The binder covers a surface of coenzyme PQQ synthesis protein D (PqqD), from Bacillota, made up of a short β-strand, its flanking loops and two neighbouring helices. The binder is a nanobody (VHH). All structures and outcomes here are computed, with effects on binding estimated from modelled interfaces rather than measured.

Target sequence: MKIKNGFAKRKIADSNIVVPVGRATNDFNGMITLNDSGSFFWDCLTHETTIDKVVEKVISEYDIDTETAKRDIEKFIKMLEDNNLLEK

Starting nanobody sequence: QVQLQESGGGLVQPGGSLRLSCAASGFTFSEYYMNWVRQAPEKGLEWVSAIDPDGWMTYYKDSVKGRFTVSRDNAKNTLYLQMNSLKPEDAAQYYCAKSESGSYDELDYRGQGTQVTVSS

Predicted complex (target, then binder):
């Protein structure tokens, strides 16, 4: 699974901003902002991966347990699916 | 049992700012997407902004991006909309709504709304 192609992510001041580019403008016409955790999860999902691989990245970067990391990542992935942002 | 109470509207000059609040009760606020929608007289309901349950992502209609900021405080069960650089076309009754996903087609809104008026 990974995030669909056609999104540009920029850090502007204290905000991580994602906008669709090219054909992705047909899926979403607006702006997304990400907090720091959301930006990290987004970056983990820009290439084909699995939940277990993302969990390992999260626990290596953050001081949280595996179960909490897995729960948060599953919620983030469901959010991407619900917004038509995810390729399975 | 779901209750949503909007406040913070008012009269402002073009270029001015307002901060709207939405007090929520009767449901587990932290489990839902929260949305702002608006309706001008004789116009349909327009989706404006959304925020996911954890605040990882915020979403904005193109016409308000860079001017509006949605936020939430899950400890206070409150949703906020900071509106800057207000324009006459932003004048509307504003409502908050919960949803189970980022799709605004299934918005659950029940409040009376709060009026935003922009005039010189």
């Amino acid at each position: 699974m990974k995030i669909k192609n056609g999104f540009a992510k920029r850090k502007i001041a204290d905000s991580n901003i994602v906008v669709p580019v090219g054909r992705a403008t047909n899926d979403f016409n607006g702006m997304i902002t990400l907090n720091d955790s959301g930006s990290f999860f987004w970056d983990c999902l820009t290439h084909e991966t699995t939940i277990d691989k993302v969990v390992e990245k999260v626990i290596s970067e953050y001081d949280i347990d595996t179960e909490t990391a897995k729960r948060d990542i599953e919620k983030f992935i469901k959010m991407l699916e619900d917004n038509n942002l995810l390729e399975k | 049992q779901v209750q949503l109470q909007e406040s913070g509207g008012g009269l402002v000059q073009p270029g001015g700012s307002l901060r709207l609040s939405c007090a929520a009760s009767g449901f587990t606020f932290s489990e839902y997407y929260m949305n702002w929608v608006r309706q001008a007289p004789e116009k349909g309901l327009e989706w404006v902004s959304a925020i996911d349950p954890d605040g990882w992502m915020t979403y904005y209609k193109d016409s308000v991006k860079g001017r509006f900021t949605v936020s939430r405080d899950n400890a206070k069960n409150t949703l906020y909309l900071q509106m800057n650089s207000l324009k006459p076309e932003d004048a509307a009754q504003y409502y908050c709504a919960k949803s189970e996903s980022g799709s605004y087609d299934e918005l659950d809104y029940r409040g009376q709304g709060t009026q935003v008026t922009v005039s010189s």

Residues are numbered sequentially along each chain, without an antibody numbering scheme. In the starting model, CDR2 and the adjoining framework run alongside the target strand, with binder Trp56, Thr58 and Tyr60 forming backbone hydrogen bonds to target Asn35, Thr33 and Met31, respectively. Each trial makes substitutions in the reference, the best nanobody so far, and is compared with it.

Trial 1 makes Thr58→Glu in CDR2, where threonine has a side-chain hydrogen bond to target Thr33 as well as the backbone one. Predicted binding is essentially unchanged, and the starting design remains the reference. Glutamate forms both bonds, which suggests that one polar side chain can stand in for the other.

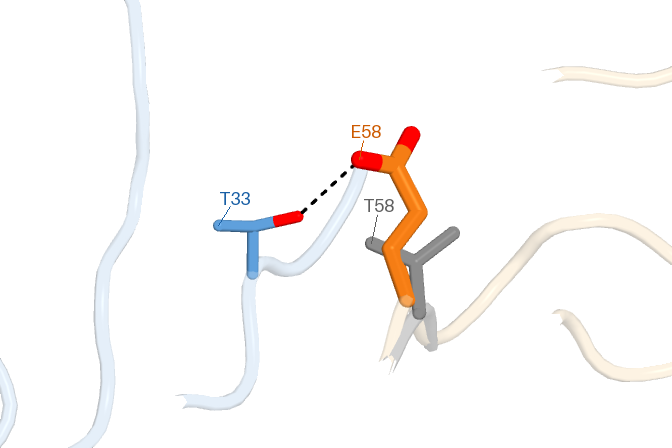
Thr58→Glu beside target Thr33, with the old side chain in gray, the new one in orange and the target in blue. Here and below, any dashes link polar atoms that lie close in one sampled model; the text goes by what most predictions agree on, which may be fewer bonds.

Trial 2 makes Ser101→Thr in CDR3, where serine rests against target Asp82 in a helix. The substitution is predicted to be harmless but brings no gain and is not kept. Threonine only grazes that aspartate, so close packing here appears to matter little.

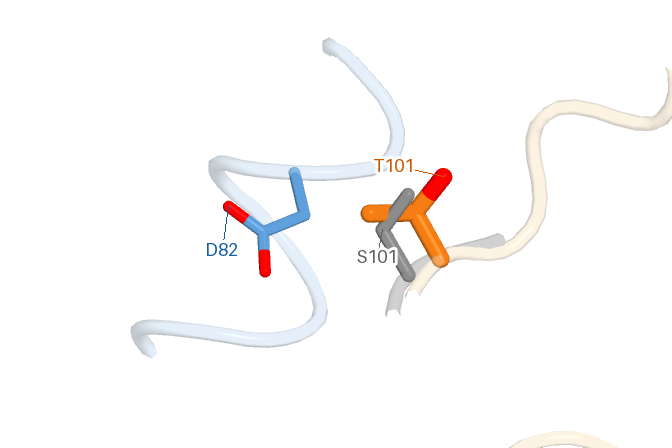
Ser101→Thr with target Asp82.

Trial 3 replaces the threonine bonded to target Thr33 with a large aromatic residue, Thr58→Trp. The modelled interface deteriorates sharply, and the variant is set aside. No reliable pose emerges, although a rigid indole ring may be hard to accommodate where the two backbones pair.

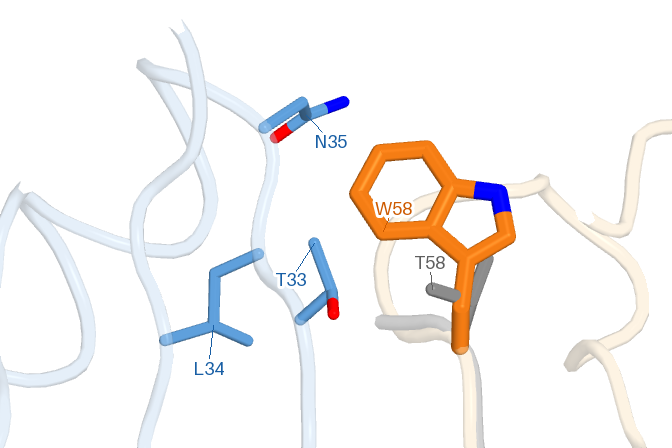
Thr58→Trp with target Thr33, Leu34 and Asn35.

Trial 4 makes Thr58→Ala, removing the hydroxyl that bonds to target Thr33. Predicted binding is greatly improved, and this variant becomes the reference. Alanine keeps only the backbone bond, so the side-chain bond appears dispensable. A nonpolar, unbranched residue may sit more easily against the strand than threonine or glutamate, whose polar groups must give up water to do so.

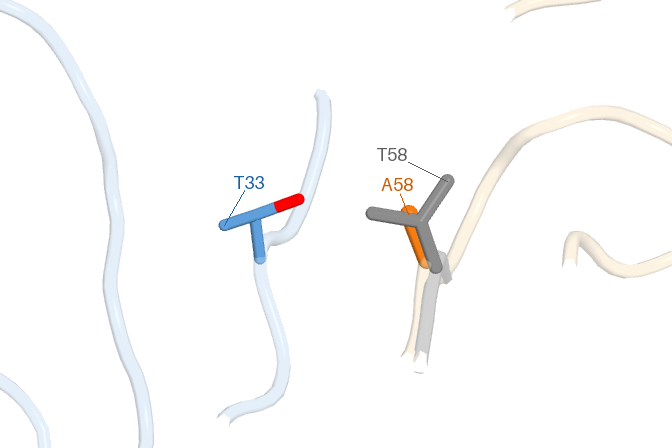
Thr58→Ala with target Thr33.

Trial 5 combines Trp56→Leu and Ala58→Trp. In the reference, binder Trp56 bonds to the backbone of target Asn35 and lies among the target's helical residues Gly38, Phe41, Asp72, Lys75, Phe76 and Met79, while binder Ala58 pairs with target Thr33. The combination is predicted to be severely damaging and is dropped. The model cannot place this variant with confidence. Lost helix packing and crowding at the strand are both plausible, but their effects cannot be separated.

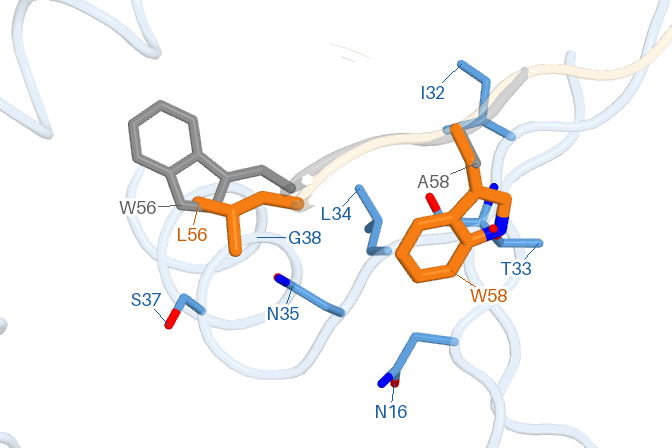
Trp56→Leu and Ala58→Trp, laid onto the reference pose, with target Ile32 through Asn35, Ser37 and Gly38.

Trial 6 pairs Asp52→Glu with Ala58→Tyr, lengthening a CDR2 side chain that touches target Met79 and placing a ring opposite target Thr33. By the model, the variant is far less likely to bind, and the reference stands. Its pose is uncertain. Tyrosine may share the difficulty of tryptophan at binder position 58, though the glutamate could also contribute.

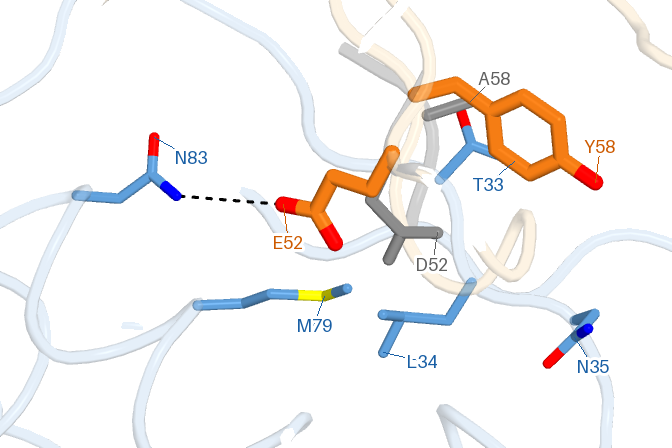
Asp52→Glu and Ala58→Tyr with target Thr33, Leu34, Asn35, Met79 and Asn83.

Trial 7 makes Tyr33→Leu and Trp56→Ser. The CDR1 tyrosine hydrogen-bonds to target Asn83 in the reference, and the tryptophan spans both target helices. Predicted binding is greatly reduced, so neither substitution is kept. There is no dependable pose to inspect, but leucine lacks the tyrosine hydroxyl and serine offers little packing surface, and either loss could matter.

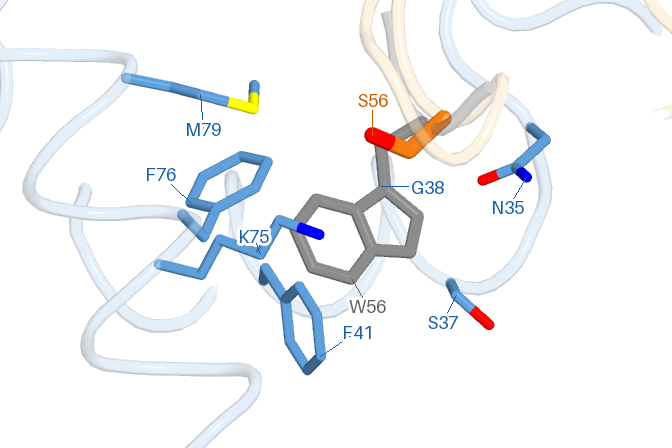
Trp56→Ser, laid onto the reference pose, with target Gly38, Phe41, Lys75, Phe76 and Met79.

Trial 8 combines Ala58→Trp, opposite target Thr33, with Ser103→Leu, at a CDR3 residue that only brushes target Asn83. The pair is predicted to be very harmful and is discarded. The new tryptophan keeps the backbone bond and lies against target Thr33, Leu34 and Asn35. The leucine meets target Phe28 and Asn83, bonding to the latter through its backbone, and nearby CDR3 residues gain contacts with target Asp82, Asn83 and Asn84. However, binder Trp56 loses target Gly38, binder Met57 loses target Phe76, and binder Tyr60 loses target Thr33. The added contacts may thus come at the expense of more valuable central packing.

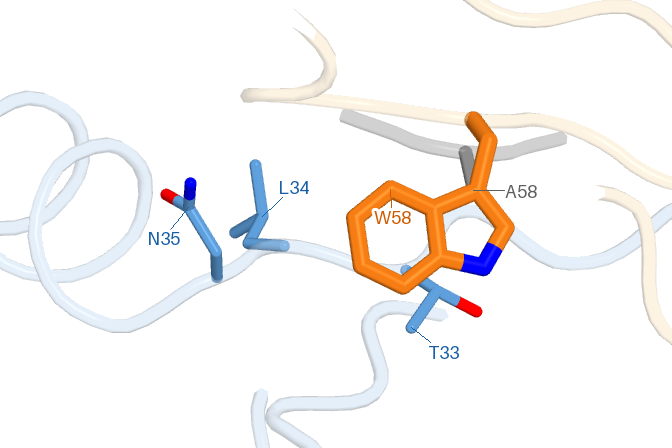
Ala58→Trp with target Thr33, Leu34 and Asn35.

Trial 9 changes only the serine near target Asn83, with Ser103→Asn. The substitution is predicted to be tolerated, without benefit, and the reference is retained. Asparagine makes the same glancing contact, consistent with a position on the rim of the interface.

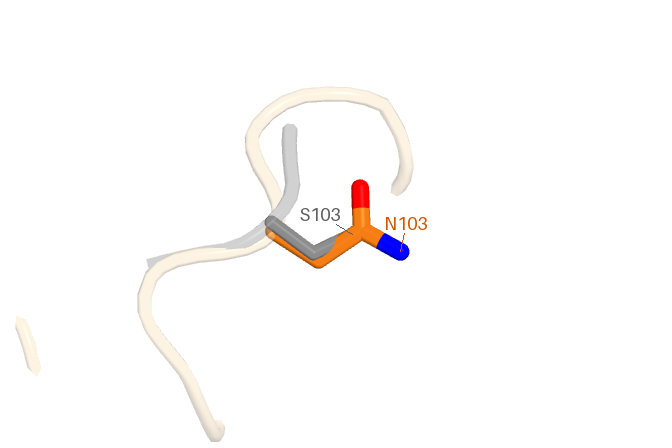
Ser103→Asn, with no target residue close enough to be drawn.

Trial 10 makes Trp56→Ser alone, removing the ring that lies against target Phe41, Phe76 and their helical neighbours. The modelled interface deteriorates greatly, and tryptophan stays. No trustworthy pose is obtained. This substitution is enough to cause a large loss without the CDR1 change of trial 7, probably because a small polar residue leaves a largely hydrophobic pocket empty.

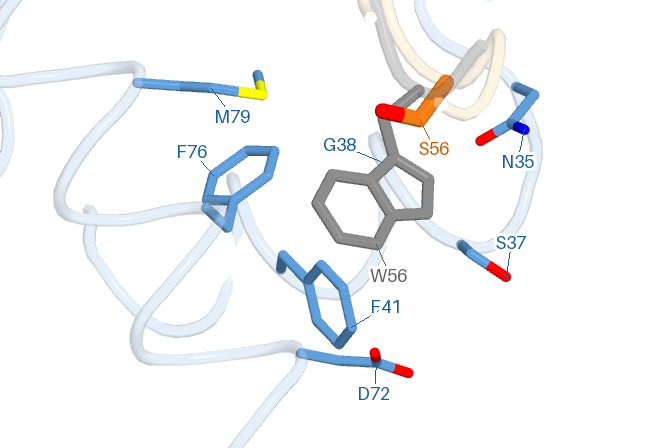
Trp56→Ser, laid onto the reference pose, with target Gly38, Phe41, Asp72, Phe76 and Met79.

Trial 11 puts a smaller aromatic ring between the same target helices, Trp56→His. This variant is much less likely to bind, by the model, and is not carried forward. Its placement is unresolved, but aromatic character alone seems insufficient, as imidazole is more polar than indole and covers less surface.

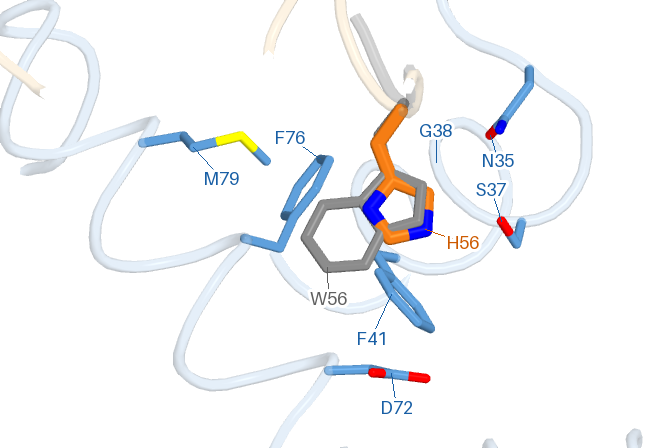
Trp56→His with target Gly38, Phe41, Asp72, Phe76 and Met79.

Trial 12 makes Asp54→Glu and Trp56→Lys. The aspartate forms a salt bridge with target Lys75, which also borders the tryptophan's pocket. Predicted binding is sharply reduced, and the pair is rejected. With no reliable pose, the cause is uncertain, though a positive charge would be poorly suited to a site lined by target phenylalanines and a lysine. The effect of the glutamate is not isolated.

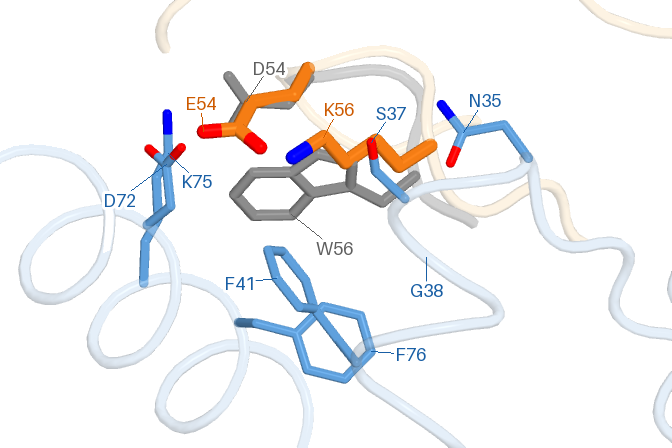
Asp54→Glu and Trp56→Lys, laid onto the reference pose, with target Phe41, Asp72, Lys75 and Phe76.

Trial 13 makes Asp54→Glu and Gly55→Gln, changing the partner of target Lys75 and the glycine whose backbone bonds to target Asn35. The pair is predicted to be advantageous and joins Ala58 in the reference. Both the salt bridge and the backbone bond persist, and binder Pro53 now touches target Met79. A longer acidic side chain may let the loop settle differently while still reaching the lysine, but neither substitution can be credited alone.

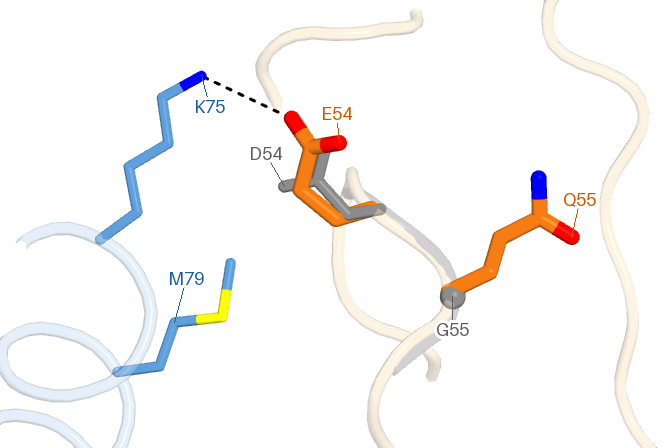
Asp54→Glu and Gly55→Gln with target Lys75 and Met79.

Trial 14 introduces Asp52→Met and Gln55→Met, at residues that contact target Met79 and Asn35, respectively. The modelled interface deteriorates markedly, and neither is adopted. Each methionine preserves its predecessor's contact, but binder Pro53 loses target Met79, and binder Trp56 loses target Lys75 and Met79. One or both of the replaced polar residues may help hold CDR2 in the shape that seats the tryptophan.

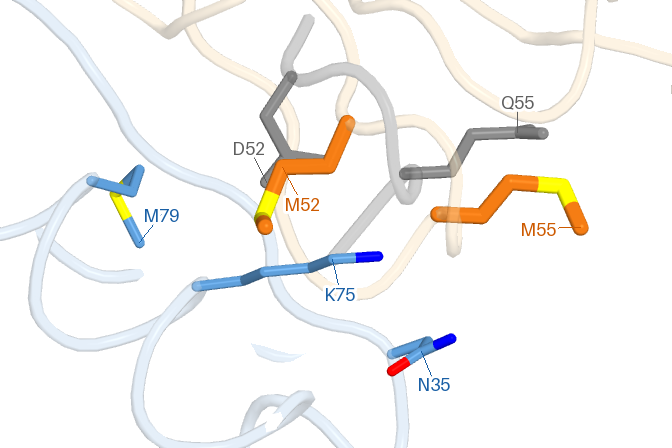
Asp52→Met and Gln55→Met with target Asn35, Lys75 and Met79.

Trial 15 makes Trp56→Leu alone, exchanging the ring between the target helices for an aliphatic side chain. It is predicted to be highly damaging, and the reference stands. Leucine retains the backbone bond to target Asn35, but its packing is limited to target Met79. Binder Pro53 and Met57 lose target Met79 and Leu80, respectively, and a new backbone bond from binder Asp62 to target Asn29 does not compensate. The pocket appears to need the breadth of tryptophan as well as its hydrophobicity.

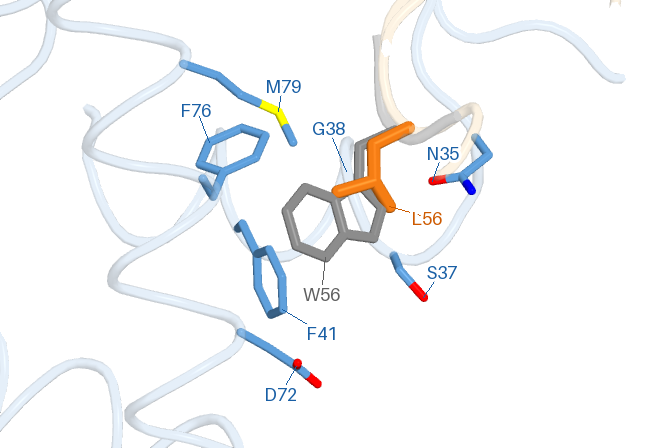
Trp56→Leu with target Asn35, Gly38, Phe41, Phe76 and Met79.

Trial 16 makes Ala58→Met, where alanine contributes only its backbone bond to target Thr33. Predicted binding is about the same, so alanine is kept. Methionine preserves the bond and adds packing against that threonine. Size alone therefore seems not to govern this position, and a flexible, unbranched chain may find room that a ring cannot.

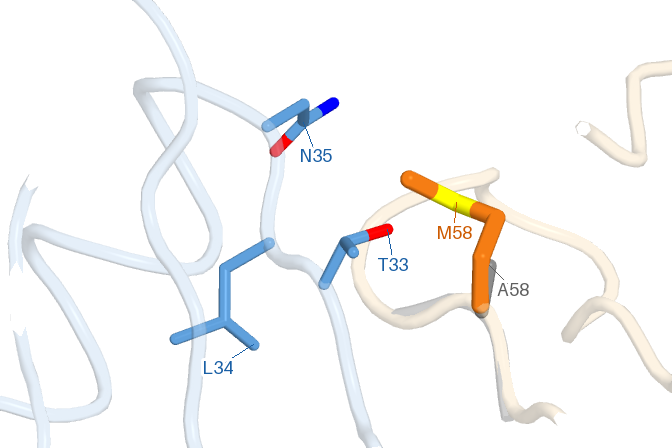
Ala58→Met with target Thr33, Leu34 and Asn35.

Trial 17 makes Ala58→Leu at the same site opposite target Thr33. By the model, this variant is far less likely to bind, and it is dropped. The backbone bond survives, and only the contact between binder Pro53 and target Met79 is lost, which hardly explains so large an effect. Branching may make leucine less adaptable than methionine.

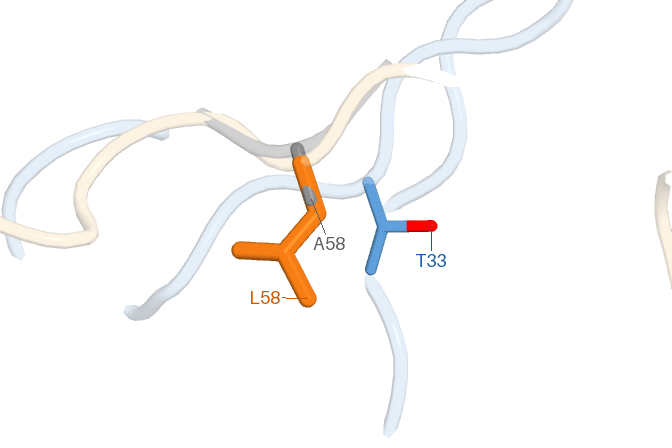
Ala58→Leu with target Thr33.

Trial 18 makes Glu106→Asp, shortening a CDR3 residue that has no persistent contact with the target. The substitution is predicted to be neutral and is not retained. Aspartate keeps the charge and likewise makes no lasting contact. Binder Pro53 again loses target Met79, this time without penalty, suggesting that this contact is minor.

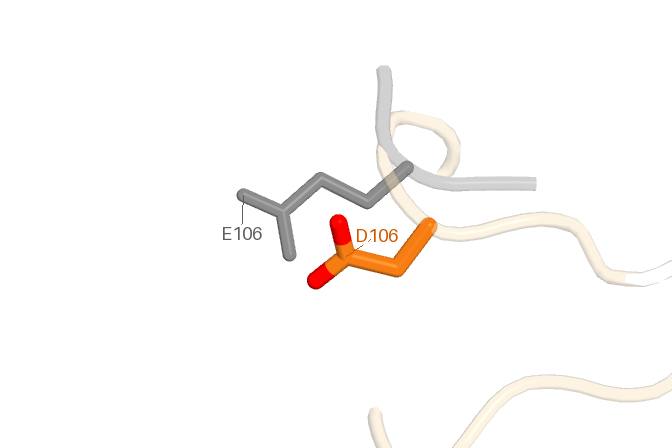
Glu106→Asp, with no target residue close enough to be drawn.

Trial 19 makes Tyr104→Arg, at another CDR3 residue without a consistent target partner. Predicted binding is improved, and the variant becomes the reference. Arginine only skims target Phe28 and Asn83, while binder Pro53 loses target Met79, so the contacts do not account for the gain. Longer-range attraction to acidic target residues such as Asp82 is one possibility.

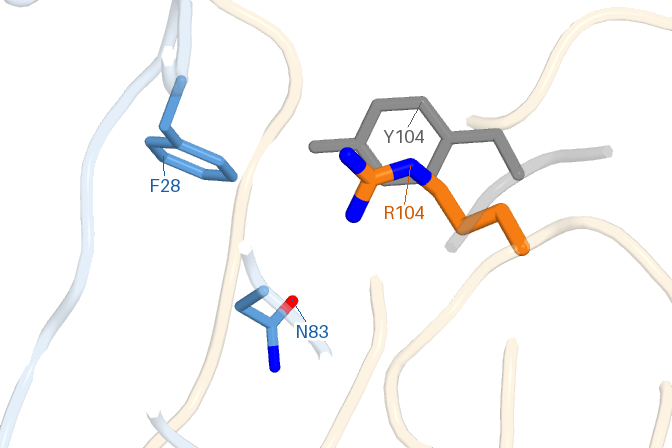
Tyr104→Arg with target Phe28 and Asn83.

The best design overall is that of trial 19, carrying Asp54→Glu, Gly55→Gln, Thr58→Ala and Tyr104→Arg. Its predicted binding is greatly improved over the start, and its interface is modelled with confidence.

Final nanobody sequence: QVQLQESGGGLVQPGGSLRLSCAASGFTFSEYYMNWVRQAPEKGLEWVSAIDPEQWMAYYKDSVKGRFTVSRDNAKNTLYLQMNSLKPEDAAQYYCAKSESGSRDELDYRGQGTQVTVSS

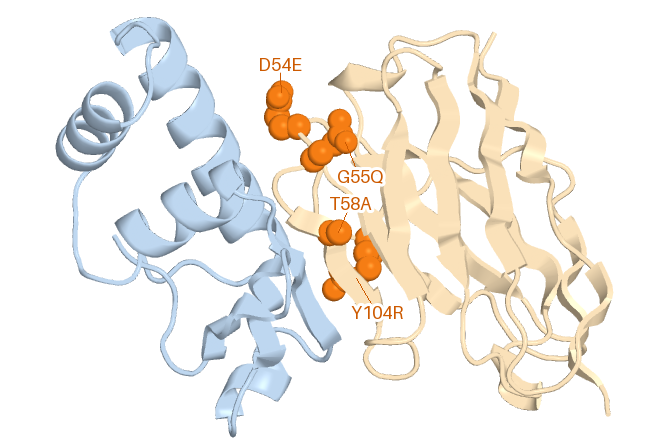
The whole final complex, with the target in pale blue, the binder in pale orange and the side chains that differ from the start as orange spheres.

The predictions favor a binder that pairs its backbone with target Met31, Thr33 and Asn35 while filling the hydrophobic site between the helices. Binder Trp56 occupies that site, supported by binder Met57 against target Ile32, Leu34, Phe76, Met79 and Leu80. Binder Tyr59 and Tyr60 extend the packing along the strand, although they and Met57 are never varied. At binder position 58, a nonpolar, unbranched side chain is preferred, with alanine and methionine about equal.

Around this core, the predictions favor binder Glu54, salt-bridged to target Lys75, together with binder Gln55, a retained Asp52 and Arg104. Conservative changes at binder positions 101, 103 and 106 make little difference. The predictions argue against serine, histidine or leucine at binder position 56 and tryptophan or leucine at 58. Lysine at 56, tyrosine at 58 and methionines at 52 and 55 are also disfavored, though only on the evidence of paired substitutions. Extra contacts at the rim are not expected to repay a disturbance of the central CDR2 packing.